Biochemist: Our nanobody covers a surface made mostly of strands and loops on an HPr domain-containing protein from Oribacterium sp. oral taxon 078.

The target sequence is: MFSEKASGGTKMSTLNVMIPSAAGADDFVKKASGLPFDINLSAGSRVVDAKSILGILYLGVGKILQLTAASEELPYMKNTFSDYLV

The starting nanobody is: EVQLVESGGGLVQPGGSLRLSCTTSTSLSSIDTVGWYRQAPGKQRELVASISSDGSTTYADSMKGRFTISRDNARNTVFLEMNNLTTEDTAVYYCNALIYTTITEGWQYWGQGTQVTVSS

Numbering runs sequentially along each chain, with no antibody scheme. What touches what?

Structural biologist: The binder's CDR3 runs alongside target residues G8 to T14, and its CDR2 covers target S45 to V47. In the framework, binder Y37 hydrogen-bonds to target N40, R45 forms a salt bridge with target D38, and L47 rests on target V47 to D49. All the structures and binding effects here come from computation, not measurement.

Biochemist: Would the first trial, S52N in CDR2, be preferred over the starting design?

Structural biologist: No, it is predicted to bind far worse. Binder S52 hydrogen-bonds to the backbone of target S45, and the variant has no reliable binding pose. Asparagine is polar too, but may be too long for that bond.

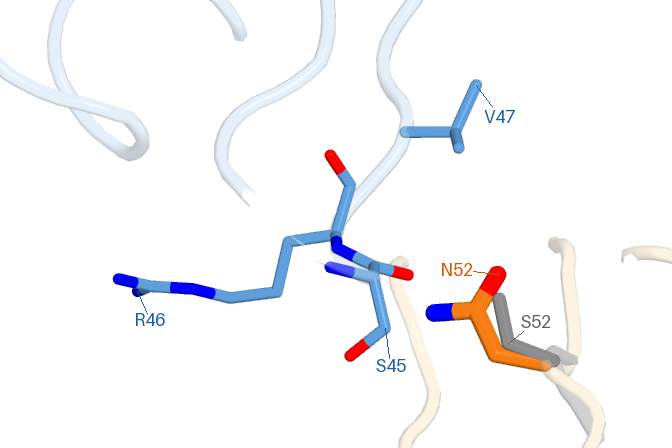
S52N laid onto the earlier pose, with the old side chain gray, the new one orange and target S45, R46 and V47 blue. Each close-up shows one of several predicted models, with close polar atoms joined by dashes; a bond that most other predictions lack is treated as absent in the text.

Biochemist: Suppose T104I goes into CDR3. What happens to binding?

Structural biologist: It is predicted to weaken. Both residues make the same backbone hydrogen bond with target T14, so the contacts don't explain the loss. Perhaps a larger, greasier side chain suits this spot less well.

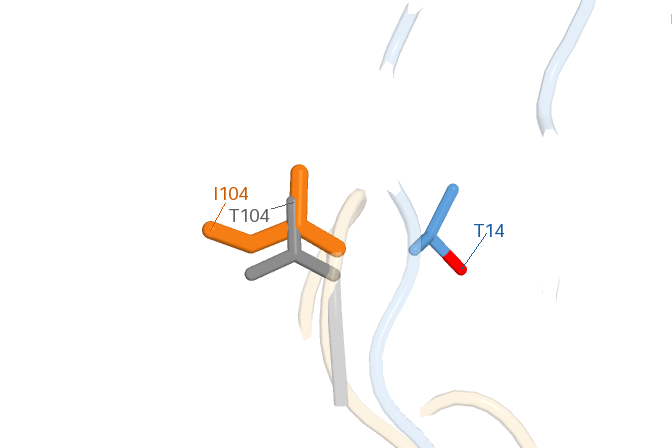
T104I beside target T14.

Biochemist: Does T104I together with G106K favour binding or disfavour it?

Structural biologist: The prediction strongly disfavours it. Binder positions 104 and 106 pair with the backbone of target T14 and M12, but the variant finds no convincing pose. T104I alone costs less, so lysine probably adds damage, perhaps by crowding a spot suited to glycine.

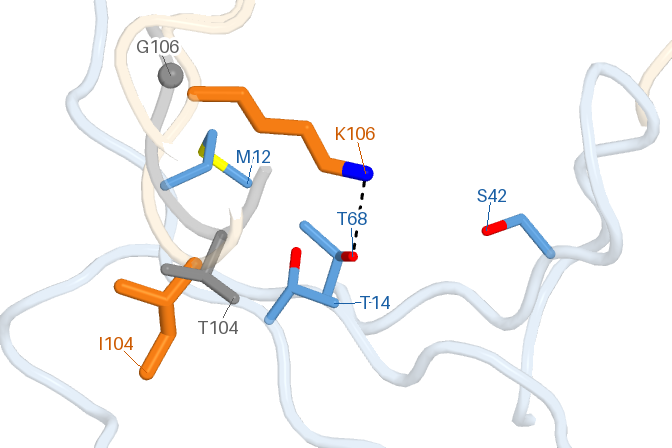
G106K and T104I with target M12, T14, S42 and T68.

Biochemist: True or false: S56G with Y109D would cost some binding.

Structural biologist: True, and the predicted loss is large. Binder S56 hydrogen-bonds to target S45, while Y109 lies against target G8 and G9. The variant's placement is uncertain. Both swaps remove contact surface, and I can't divide the blame.

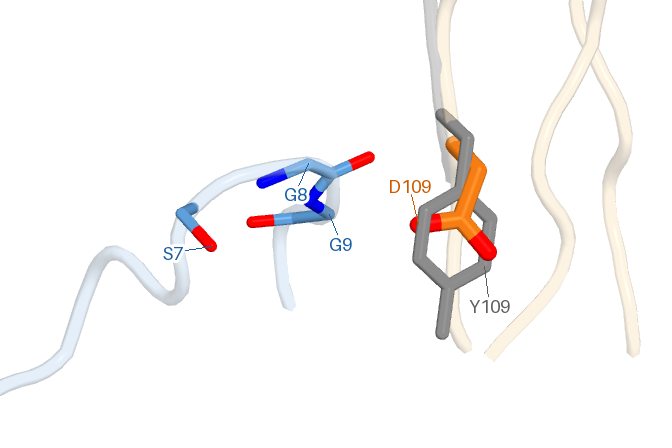
Y109D near target S7, G8 and G9.

Biochemist: Does W107Q, in CDR3, reduce affinity?

Structural biologist: Yes, predicted affinity falls sharply. Binder W107 spreads over target G9, T10 and K11, and with glutamine no dependable pose emerges. A flexible amide probably can't replace that broad ring.

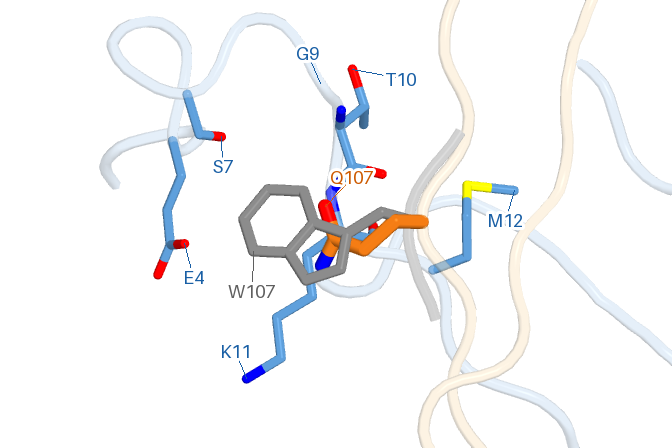
W107Q laid onto the earlier pose, near target G9, T10 and K11.

Biochemist: Is D54M, in CDR2, likely to make the binder stickier?

Structural biologist: No, it is expected to be much less sticky. Binder D54 hydrogen-bonds to target S45, and the variant has no settled pose. Methionine is a poor hydrogen-bond partner, which may be why.

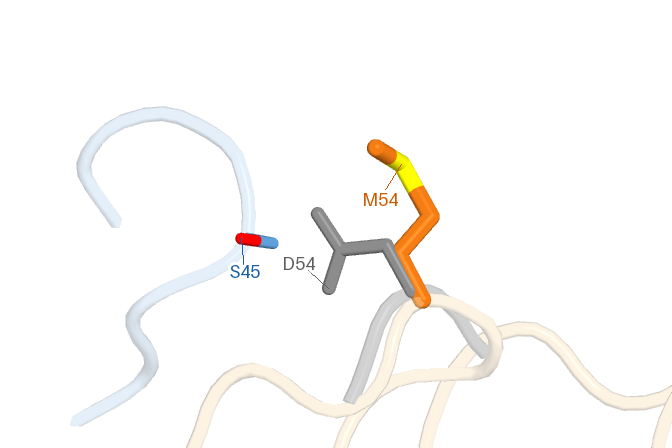
D54M laid onto the earlier pose, beside target S45.

Biochemist: Would D32N with Q108M be preferred over the best design so far, which is still the start?

Structural biologist: No, the two are predicted to bind about equally, so neither swap is kept. Binder position 32, in CDR1, makes no lasting target contact either way. In CDR3, M108 keeps glutamine's backbone bond with target T10 and its contact with target M12.

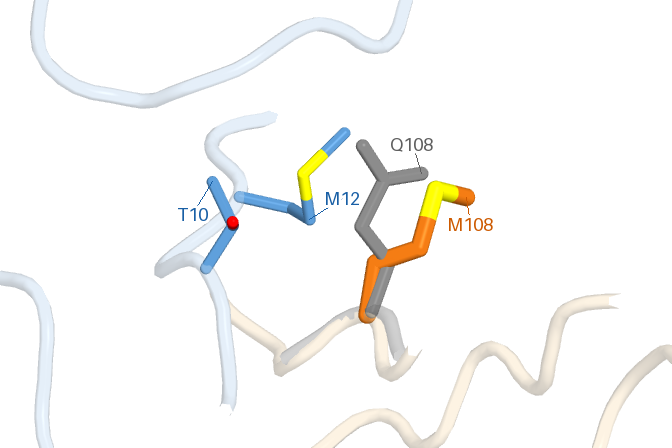
Q108M with target T10 and M12.

Biochemist: Suppose we introduce S56G and Q108K. What happens?

Structural biologist: Modelled binding weakens. Binder K108 keeps the contacts with target T10 and M12, but G56 only grazes target S45. Binder L47, S50 and S52 also lose their hydrogen bonds to target D49, V47 and S45, respectively. Glycine may loosen CDR2, though this trial doesn't isolate it.

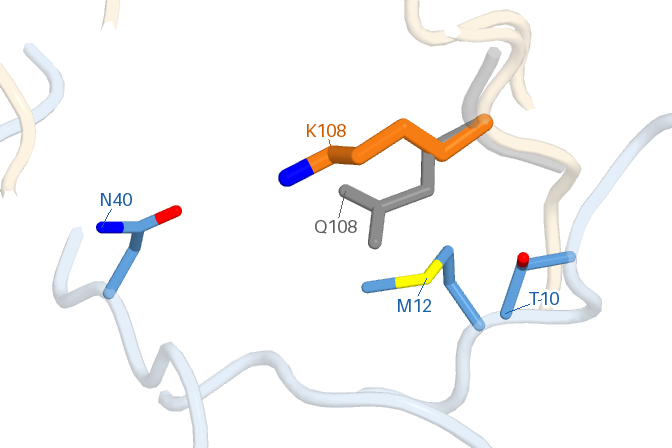
Q108K with target T10, M12 and N40.

Biochemist: Does T58M with Q108V favour binding or disfavour it?

Structural biologist: It heavily disfavours it in the prediction. Binder T58, in CDR2, touches target R46 and V47 and hydrogen-bonds to the latter's backbone. The variant can't be placed with confidence. Methionine lacks the hydroxyl, and branched valine might disturb the pairing with target T10, so either could be responsible.

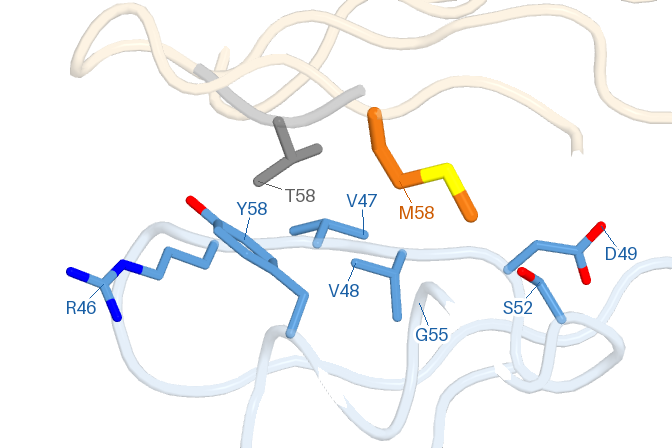
T58M among target R46, V47, V48 and D49.

Biochemist: True or false: S50G, in CDR2, would cost some binding.

Structural biologist: True, much of it is predicted to go. Binder S50 also hydrogen-bonds to the backbone of target V47, and glycine leaves no reliable pose. That small hydroxyl seems to be an anchor.

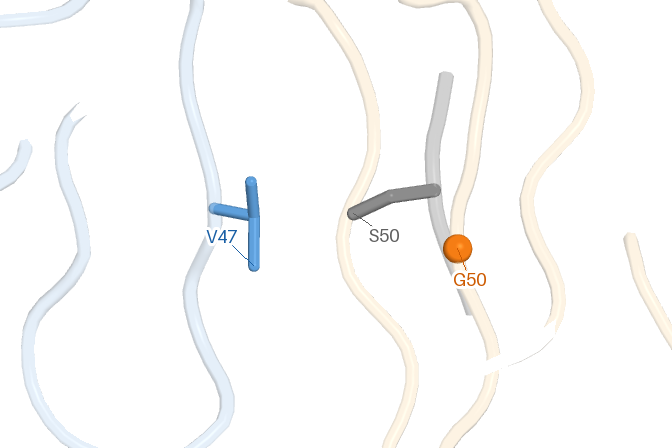
S50G beside target V47.

Biochemist: Does W107G reduce affinity?

Structural biologist: Yes, computed affinity drops steeply. The ring covering target G9 to K11 is gone, and no clear pose remains. Together with the glutamine result, this suggests that tryptophan's large surface matters.

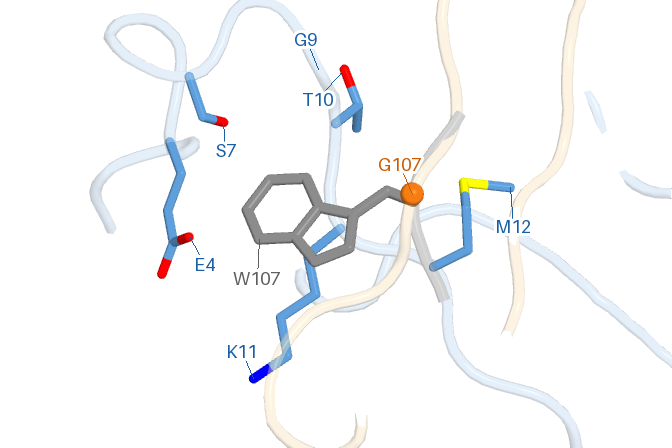
W107G laid onto the earlier pose, near target G9, T10 and K11.

Biochemist: Is Y109R likely to make the binder stickier?

Structural biologist: No, far less sticky by prediction, and without a trustworthy pose. Target G8 and G9 have no side chains, so a flat tyrosine can lie close to their backbone. Flexible, charged arginine presumably fits there less well.

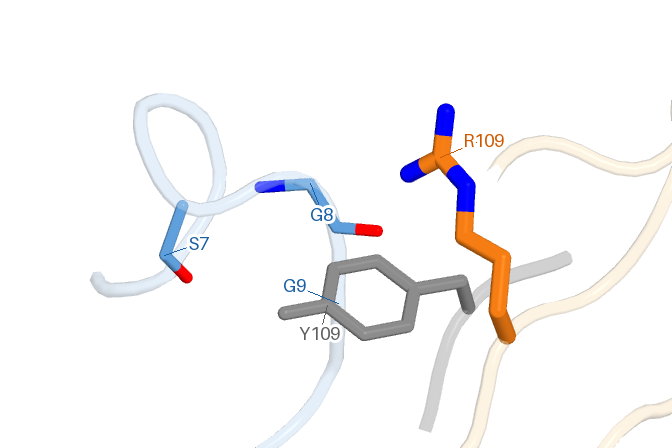
Y109R near target S7, G8 and G9.

Biochemist: Would S50F be preferred over the best design so far?

Structural biologist: No, it is expected to bind far worse, and its pose is unresolved. Like glycine, phenylalanine has no hydroxyl for the backbone of target V47, and its bulk may also get in the way.

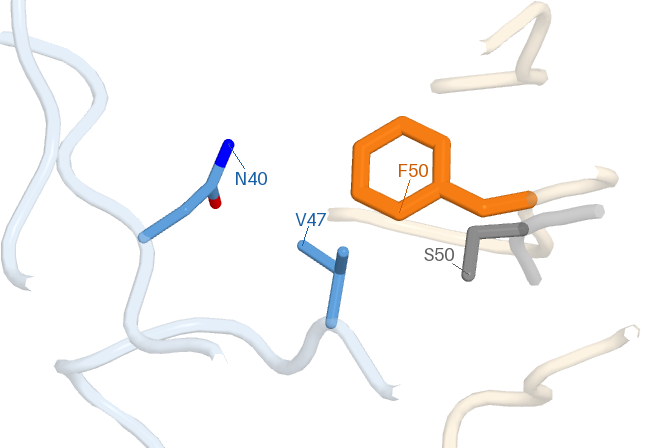
S50F with target N40 and V47.

Biochemist: Suppose S56E goes in. What happens to binding?

Structural biologist: It is predicted to improve, making this the best design so far. Binder E56 gives up serine's hydrogen bond to target S45, but still rests against that residue and now reaches target R46. A longer, negative side chain plausibly suits the positive arginine.

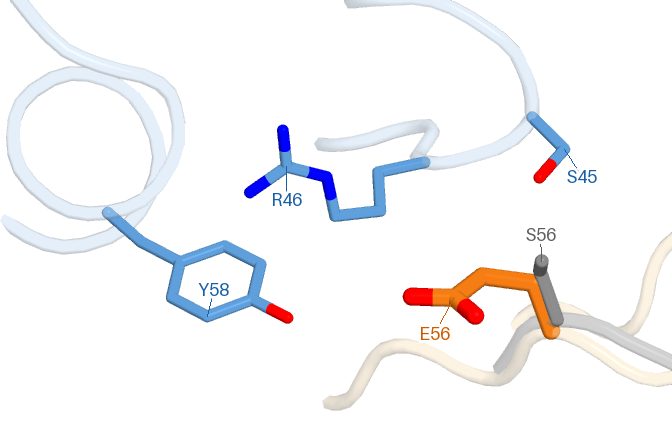
S56E with target S45, R46 and Y58.

Biochemist: With E56 carried forward, does T104S plus Q108M favour binding or disfavour it?

Structural biologist: The prediction favours it, and both swaps join the best design so far. The backbone bonds with target T14 and T10 persist, as does the contact with target M12, so the contacts don't explain the gain. Methionine may sit well against another methionine, but Q108M brought no gain alongside D32N, and neither swap is tested alone.

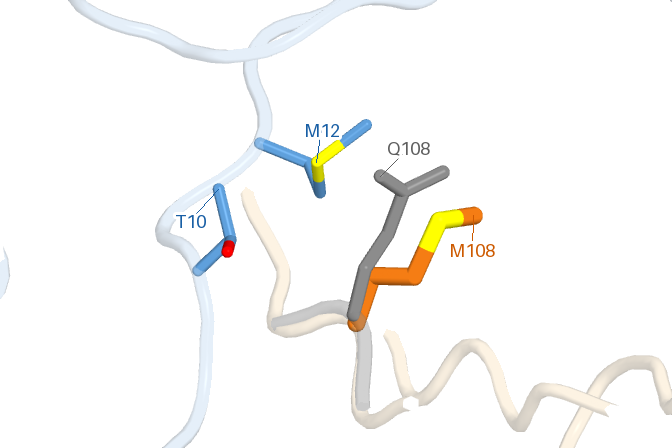
Q108M with target T10 and M12.

Biochemist: True or false: adding S52T and Y109F to that design would cost some binding.

Structural biologist: True, the computed loss is large, with no convincing pose. Binder S52 fits against target S45 and bonds to its backbone, while Y109 covers target G8 and G9. Both swaps look mild, one adding a methyl and the other removing a hydroxyl, and I can't tell which matters more.

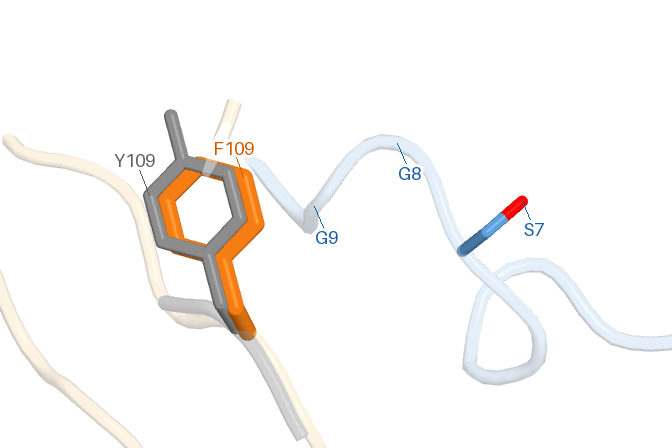
Y109F near target S7, G8 and G9.

Biochemist: Does T58R with S104R reduce affinity?

Structural biologist: Yes, predicted affinity falls a long way. Binder T58 bonds to target V47 and S104 pairs with target T14, but the variant has no dependable placement. Both sites trade a small residue for a long one, and R58 may be repelled by target R46. Their effects can't be separated.

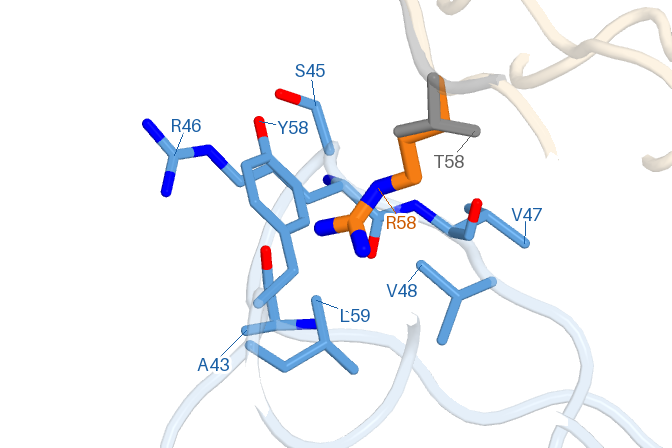
T58R laid onto the earlier pose, near target S45, R46, V47 and V48.

Biochemist: Is D54S likely to make the binder stickier?

Structural biologist: No, it is modelled as less sticky. Binder S54 scarcely reaches target S45, losing aspartate's hydrogen bond, and binder S52 loses its bond to the same residue. Aspartate may hold this part of CDR2 in place, a job neither serine nor methionine seems to manage.

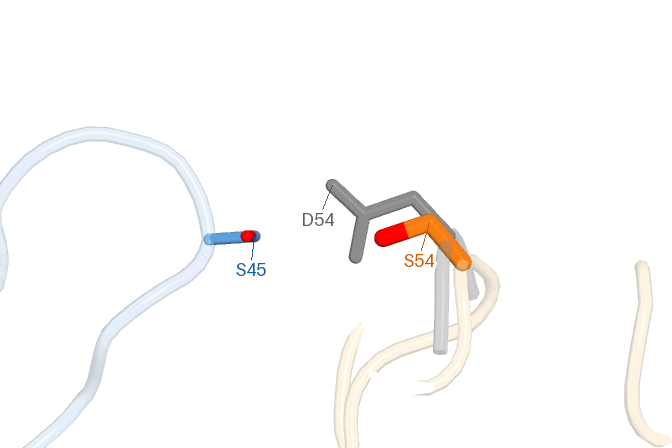
D54S beside target S45.

Biochemist: Would T33I with G106N be preferred over the best design so far?

Structural biologist: No, its predicted binding is far worse, and no reliable pose appears. Binder T33, in CDR1, only brushes target V47, whereas G106 pairs with the backbone of target M12. I suspect the loss of glycine, as with G106K, but neither trial changes it alone.

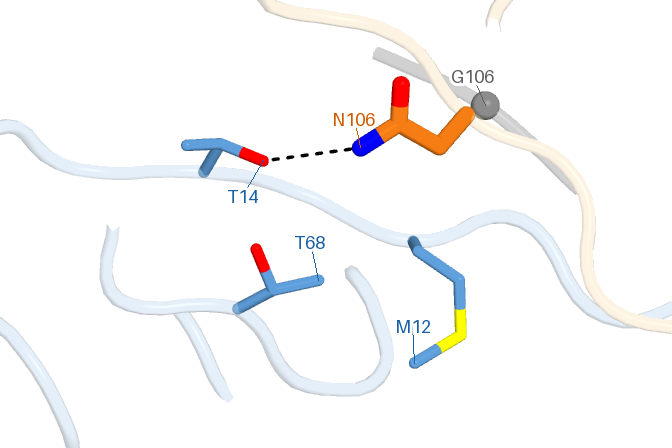
G106N with target M12, T14 and T68.

Biochemist: Which design comes out best overall?

Structural biologist: The one carrying S56E, T104S and Q108M: EVQLVESGGGLVQPGGSLRLSCTTSTSLSSIDTVGWYRQAPGKQRELVASISSDGETTYADSMKGRFTISRDNARNTVFLEMNNLTTEDTAVYYCNALIYTTISEGWMYWGQGTQVTVSS

It is predicted to bind far better than the start, with moderate confidence in the interface. In this model, binder E56 forms a salt bridge with target R46.

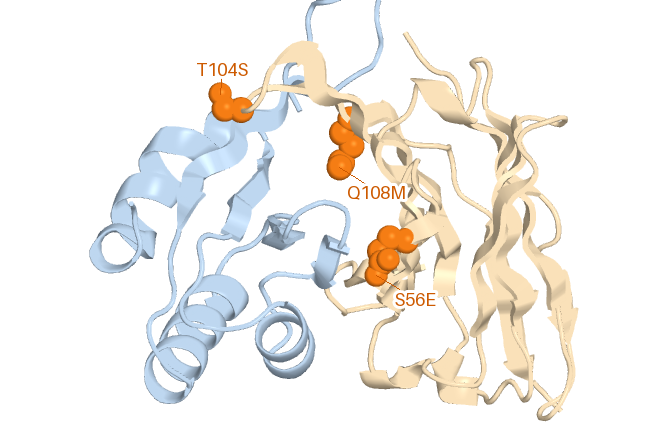
The final complex, with the target pale blue, the binder pale orange and the side chains changed from the start as orange spheres.

Biochemist: So what does this target want from a binder?

Structural biologist: The predictions favour two well-matched patches. Against target S45 to V47, they favour short hydrogen-bonding side chains at binder S50, S52, D54 and probably T58, with an acidic E56 reaching target R46.

Along target G8 to T14, they favour backbone pairing through binder positions 104, 106 and 108, with the broad rings of W107 and Y109 lying on the target. Serine at 104 and methionine at 108 do well together, and 106 is probably best left as glycine. The framework contacts from binder Y37, R45 and L47 persist, though no swap tests them.

The predictions argue against removing those rings, giving up the polar anchors at binder positions 50, 52 and 54, or putting bulky side chains where small residues meet the target's backbone.